Student: The target is a DUF952 domain-containing protein from Hyphomicrobiales: MTGDVYKILPRDIWQAFSTEGELRLHGVDARDGFVHLSAADQLQETLQLHFAGHDNLVVAAFAVDGLGEGLRWEASRNGVAFPHYYGVLGMAQVTAHFDISHGPAGHVLPDALTQRIA

The starting binder is a nanobody: QVQLQESGGGLVAAGGSLRLSCAASGNTFWIGIMGWYRQAPGKERELVASILNNGSTKYADSVKGRFTISRDNAKNTVYLAMASLKPEDTAVYYCAARETGYDDDDGTGPSDMDYWGQGTQVTVSS

Predicted complex (target, then binder):
Amino acid sequence: MTGDVYKILPRDIWQAFSTEGELRLHGVDARDGFVHLSAADQLQETLQLHFAGHDNLVVAAFAVDGLGEGLRWEASRNGVAFPHYYGVLGMAQVTAHFDISHGPAGHVLPDALTQRIA
Amino acid sequence: QVQLQESGGGLVAAGGSLRLSCAASGNTFWIGIMGWYRQAPGKERELVASILNNGSTKYADSVKGRFTISRDNAKNTVYLAMASLKPEDTAVYYCAARETGYDDDDGTGPSDMDYWGQGTQVTVSS
């Protein structure tokens, strides 16, 4: 697959990632030992199912070509393959990032992100 | 690294009411599901009620219409309002929580839970 994959992060973890240059494992990533990512068509459902009620999120984009062989597509929700990264993500690999807020009707995605994942 | 503290159990007459509370502390951001489970003597632990971050709830058939789960996100606390209690509701009640799966389906069975409280006894006398 080509294009980008995405990571949903709390803003404080994004800020630490930006400062330290590498993403430490948190939450289910720490439990499982790899970074859970989303394809473009998986991002909104993941926000709805697993990040409901959380504001101050950042979505970081990574190019599939930039991640190399550490990126594996493994079956997860509903038997669909999701991108998992076995390695350490670096800030130099981030191709874009987007601020996500949460209003009464759910997450508010900026137009630039909405156009990317459409 | 999440700790769960139950309160509100006790002895109550049949037909009575109790309200259980479960406060979560520690690294709670990643908690996607909280719930109440119970274990009666000689029985396996079973789901009573669960609630997701988005407010969606699930109830055991045996408690529908009598029990209500709710959460206060500001306090990281879930509640179980138990009404019309029956002797069959006598059990140790456990609070449990599960970290979000990010891309996994969220299960609510006892084996799917990541964190457990110590339990609180509810005894319903006839």

How does it sit, numbering each chain sequentially?

Tutor: All structures and outcomes here are computed predictions, not measurements. In CDR1, binder F29 and W30 lie against target P10. In CDR3, binder Y102 nestles among target K7, I8, H36 and F51, followed by aspartates that meet target S76 and R77. Each mutant builds on the best design so far, the template.

Student: What does F29Y/W30Y/D105W do? F29 touches target P10 and H54, W30 a patch including target I13 and H26, and D105 target R77.

Tutor: This mutant is less likely to bind, by the model. It cannot be placed reliably, so no contacts explain the loss.

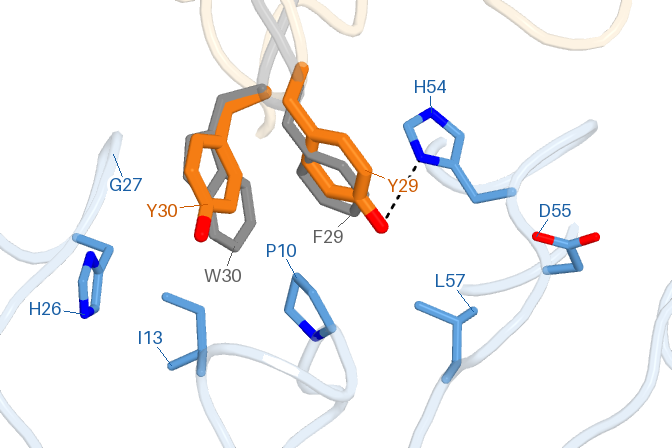
F29Y/W30Y near target P10, I13 and H54, with old side chains gray, new ones orange and target residues blue. Dashes in these pictures mark polar contacts in a single prediction; the description keeps to bonds found in a majority of the models.

Student: And G107T, where the CDR3 glycine has no lasting contact?

Tutor: Predicted affinity is higher, and this becomes the template. The threonine has no lasting contact either, though binder Y102 gains a hydrogen bond to target K7. Replacing a flexible glycine may steady the loop.

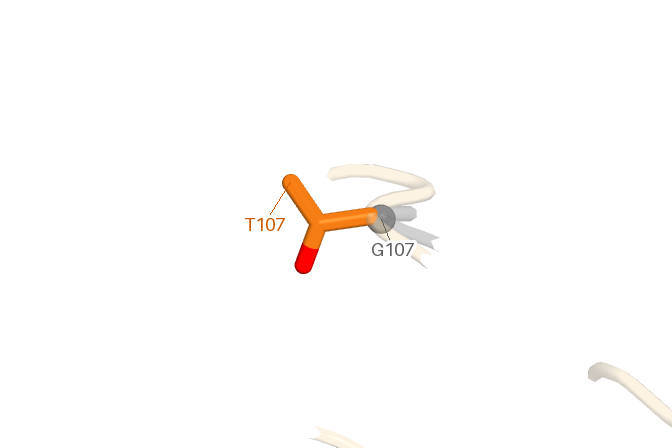
G107T, with no target residue close enough to draw.

Student: What about D103S? The aspartate hydrogen-bonds to target S76, R77 and H84 and rests on F82.

Tutor: The modelled interaction gets weaker. Serine keeps target F82 but trades those bonds for a backbone bond to H50. It may be too short to sustain the aspartate's network.

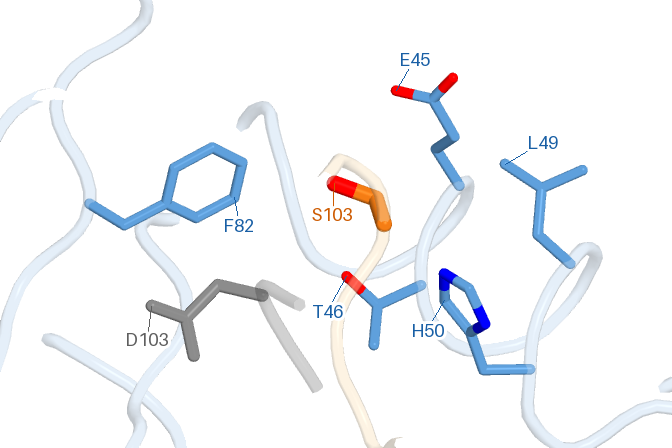
D103S near target H50 and F82, with the old binder laid onto the new pose.

Student: How does F29L/Y102K/D103L fare? F29 contacts target P10, F51, H54 and L57, Y102 bonds to target K7 and I8, and D103 has that network.

Tutor: It is predicted to bind far more weakly, with no dependable placement. Losing two rings and a polar anchor is plausibly costly, but their shares cannot be separated.

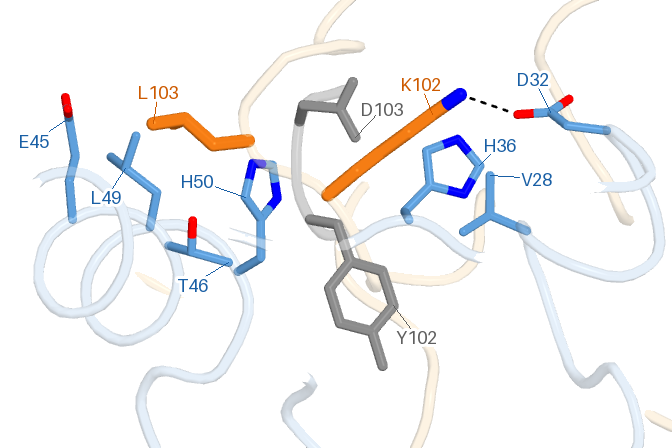
Y102K/D103L near target V28, H36, T46 and H50.

Student: And T100I/G101N/G109D? T100 hydrogen-bonds to target H50, G101 grazes target V28 and H50, and G109 has no regular partner.

Tutor: The modelled interaction gets stronger, and all three join the template. I100 lies against target H50 and F51, N101 makes a backbone bond to H50, and D109 stays unpartnered. Isoleucine may suit those rings, though no mutation is isolated here.

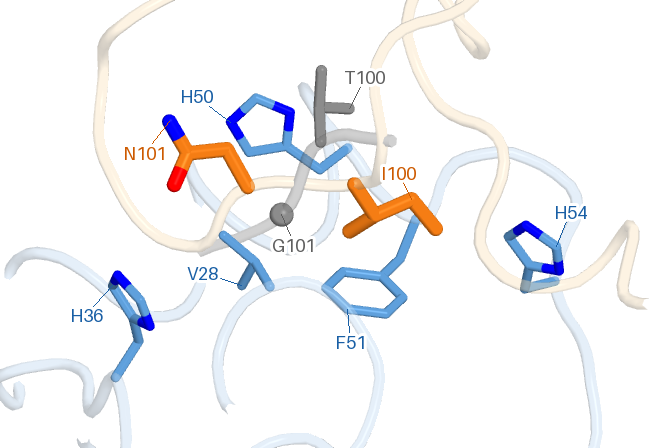
T100I/G101N near target V28, H50 and F51.

Student: Binder E99 touches target G27 and bonds to the V28 backbone. What happens with E99F?

Tutor: It is predicted to bind more tightly and is carried forward. The ring covers target G27, V28 and R31, suggesting that nonpolar packing is worth more here than the hydrogen bond.

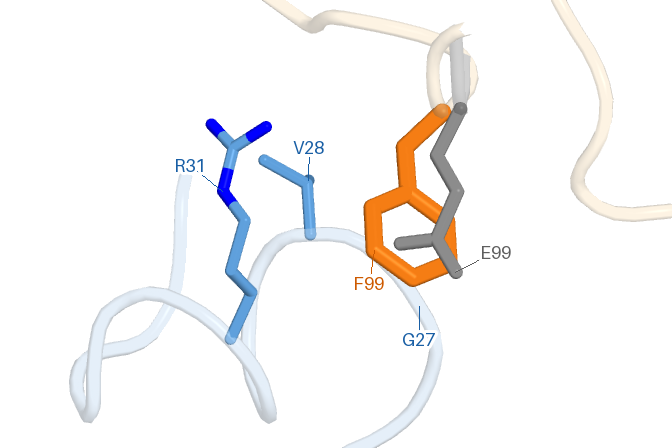
E99F beside target G27, V28 and R31.

Student: What of F29Y/F99E/I100T? F29 sits among target P10, F51, H54 and L57, F99 covers the patch just described, and I100 touches target F51.

Tutor: Predicted affinity is far lower. Y29 loses target F51 and L57, E99 only skims its patch, and T100 meets target H50 and F51. Two reversions and a hydroxyl in a greasy site could each contribute.

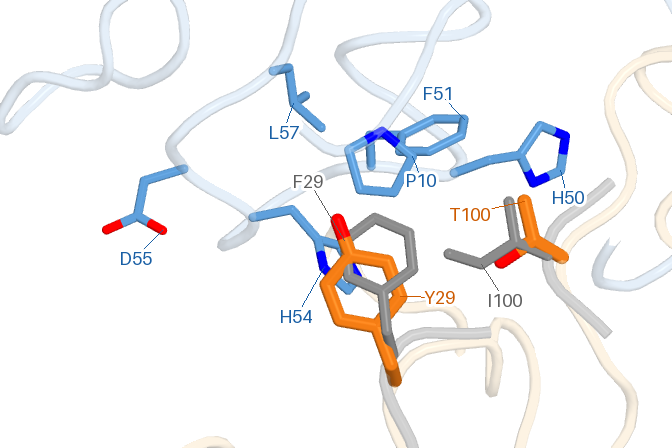
F29Y/I100T near target P10, H50, F51 and L57.

Student: And D105W alone? The aspartate now forms a salt bridge with target R77.

Tutor: By the model, binding is less likely. Tryptophan still leans on R77 but cannot pair with its charge, which probably explains the loss.

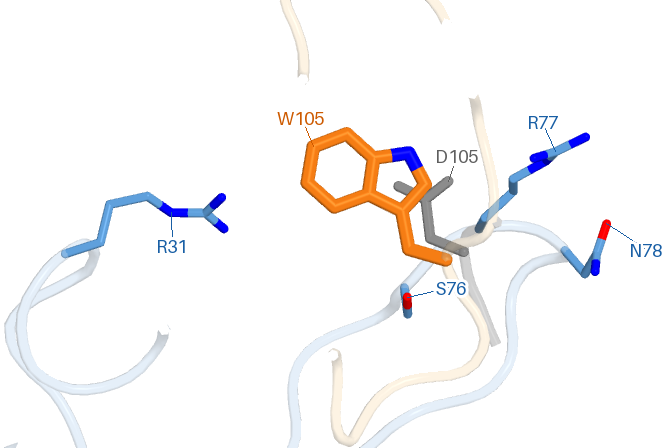
D105W near target S76, R77 and N78.

Student: What about F99S, replacing the ring on target G27, V28 and R31?

Tutor: Predicted affinity is lower. Serine holds no stable contact, apparently being too small and polar to cover this surface.

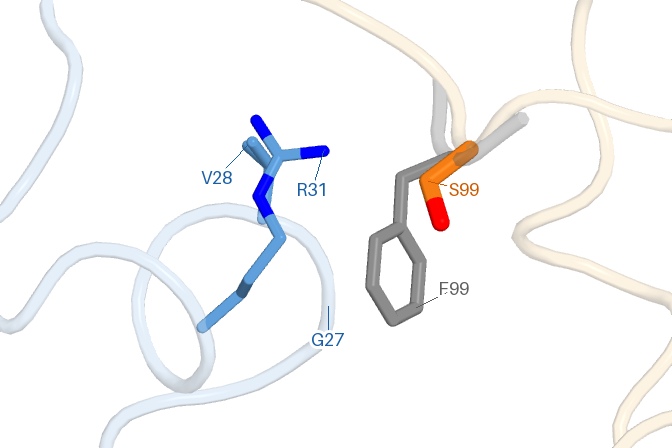
F99S with target G27, V28 and R31.

Student: Binder N101 now just brushes target T46 and H50. What does N101E do?

Tutor: The modelled interaction is about as strong, so the template keeps asparagine. Glutamate gains a salt bridge to target R31 and a backbone bond to H50, while binder Y102 loses its bond to target K7. These changes may cancel.

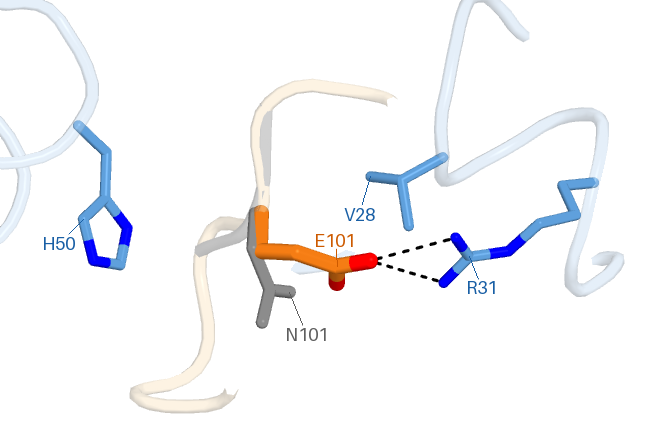
N101E near target V28, R31 and H50.

Student: And L52A in CDR2, where the leucine hardly reaches target L49?

Tutor: This mutant is more likely to bind, by the model, and becomes the template. Alanine has no consistent target partner, and the contacts do not explain the gain.

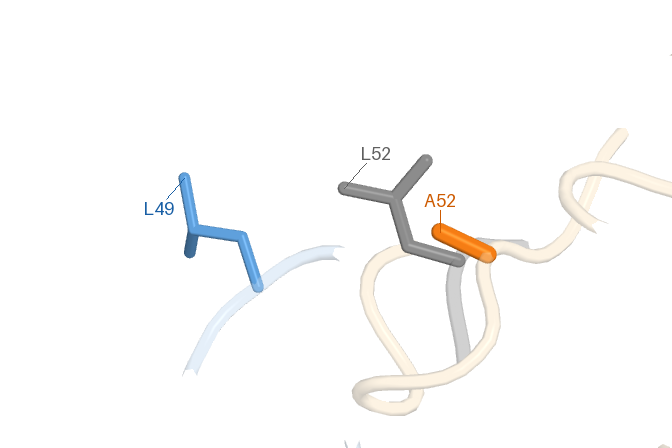
L52A near target L49.

Student: How about N53V/D105Y/T107I? N53 bonds to the backbone of target H50, D105 pairs with target R77, and T107 grazes that arginine.

Tutor: It is predicted to bind more weakly. V53 touches target A52, Y105 target L49 and H50, and I107 target R77. The new packing seemingly fails to repay the lost hydrogen bond and salt bridge.

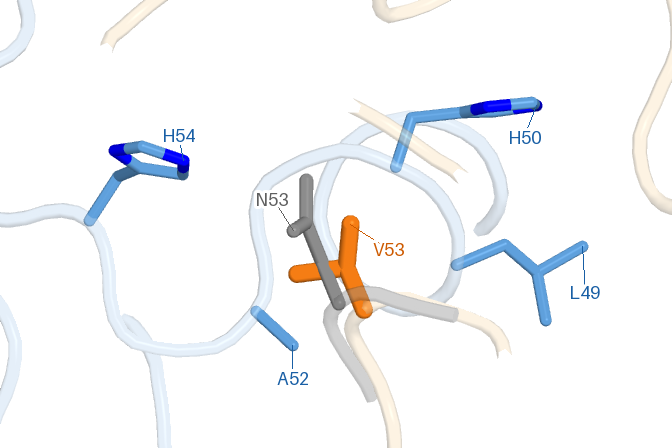
N53V near target L49, H50 and A52.

Student: Binder N54 rests against target L49. What follows from N54R?

Tutor: Predicted affinity is essentially unchanged, and the template stays. Arginine also rests on L49, and its charge finds no partner, so it probably adds little.

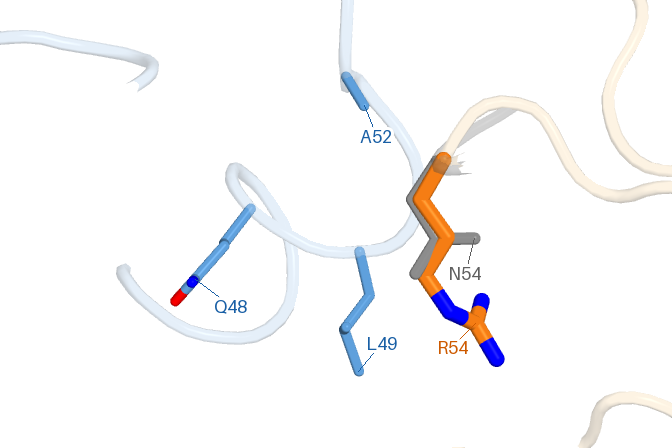
N54R near target Q48, L49 and A52.

Student: And Y102S? The tyrosine bonds to target K7 and the I8 backbone, and contacts V28, H36 and F51.

Tutor: The modelled interaction gets weaker. Serine touches only target T46. It keeps a hydroxyl, but presumably needs the ring's length and bulk to reach those partners and fill the site.

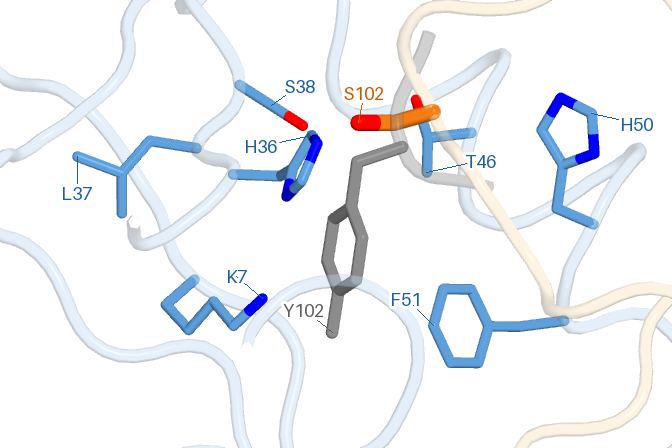
Y102S among target K7, H36, T46 and F51.

Student: What does F29L/F99Y/T107V do? F29 still meets target P10, F51, H54 and L57, F99 covers target G27, V28 and R31, and T107 skims target R77.

Tutor: Binding is far less likely, by the model. Y99 and V107 keep their predecessors' contacts, while L29 retains target P10 and a backbone bond to H54 but lets go of F51 and L57. That casts suspicion on F29L without isolating it.

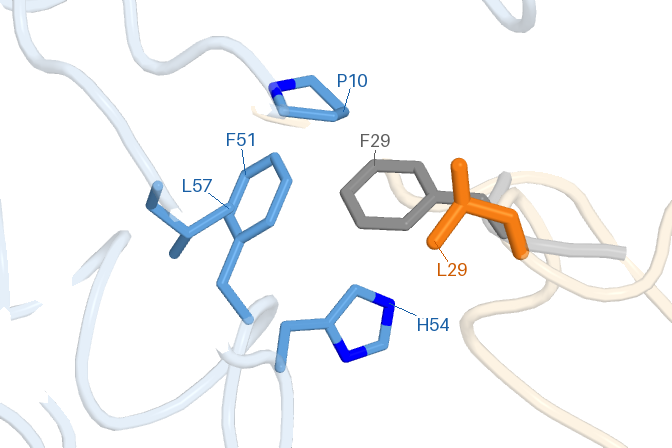
F29L among target P10, F51, H54 and L57.

Student: And F99L, on that same patch around target V28?

Tutor: It is predicted to bind about as tightly, so phenylalanine stays. Leucine covers target G27, V28 and R31 too, suggesting that nonpolar bulk matters more than aromaticity.

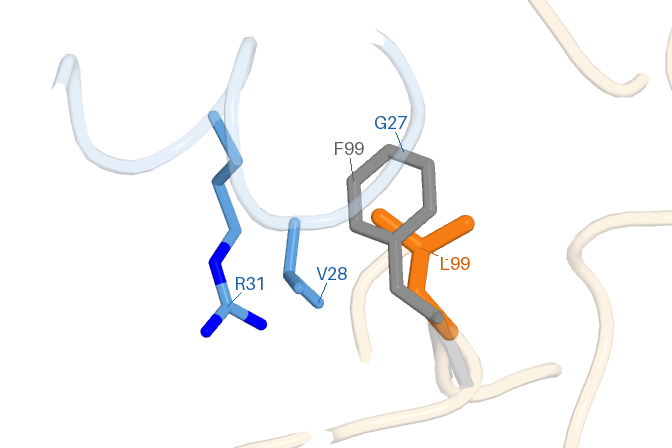
F99L beside target G27, V28 and R31.

Student: Which design is best overall?

Tutor: The one carrying L52A/E99F/T100I/G101N/G107T/G109D, with a confidently modelled interface and far higher predicted affinity than the start: QVQLQESGGGLVAAGGSLRLSCAASGNTFWIGIMGWYRQAPGKERELVASIANNGSTKYADSVKGRFTISRDNAKNTVYLAMASLKPEDTAVYYCAARFINYDDDDTTDPSDMDYWGQGTQVTVSS

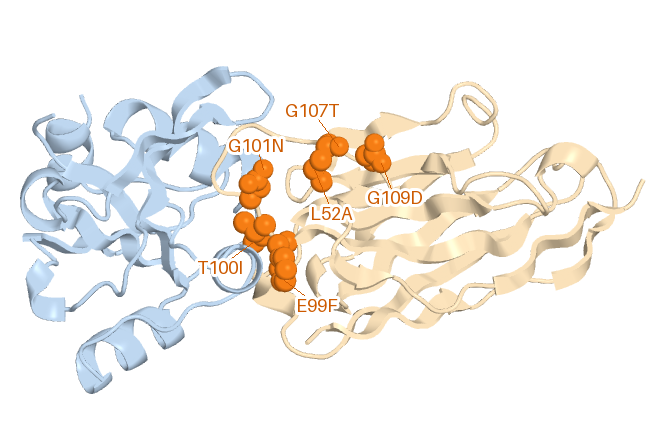
The final complex, with the target pale blue, the binder pale orange and side chains that differ from the start as orange spheres.

Student: What does this target want from a binder?

Tutor: The predictions favor nonpolar coverage combined with specific polar pairings. Binder F29 and W30 surround target P10, I100 meets target F51, and phenylalanine or leucine at 99 covers target G27, V28 and R31. Tyrosine at 102 supplies both bulk and hydrogen bonds. Aspartate is favored at 103, near target S76, and at 105, opposite target R77. Away from direct contact, the predictions prefer alanine at binder position 52 and threonine at 107.

They disfavor serine at binder positions 99, 102 and 103, and trading the charge at 105 for a ring. Every mutant replacing F29 also has lower predicted affinity, though always alongside other mutations. Adding charge through N54R or N101E brings no clear predicted benefit.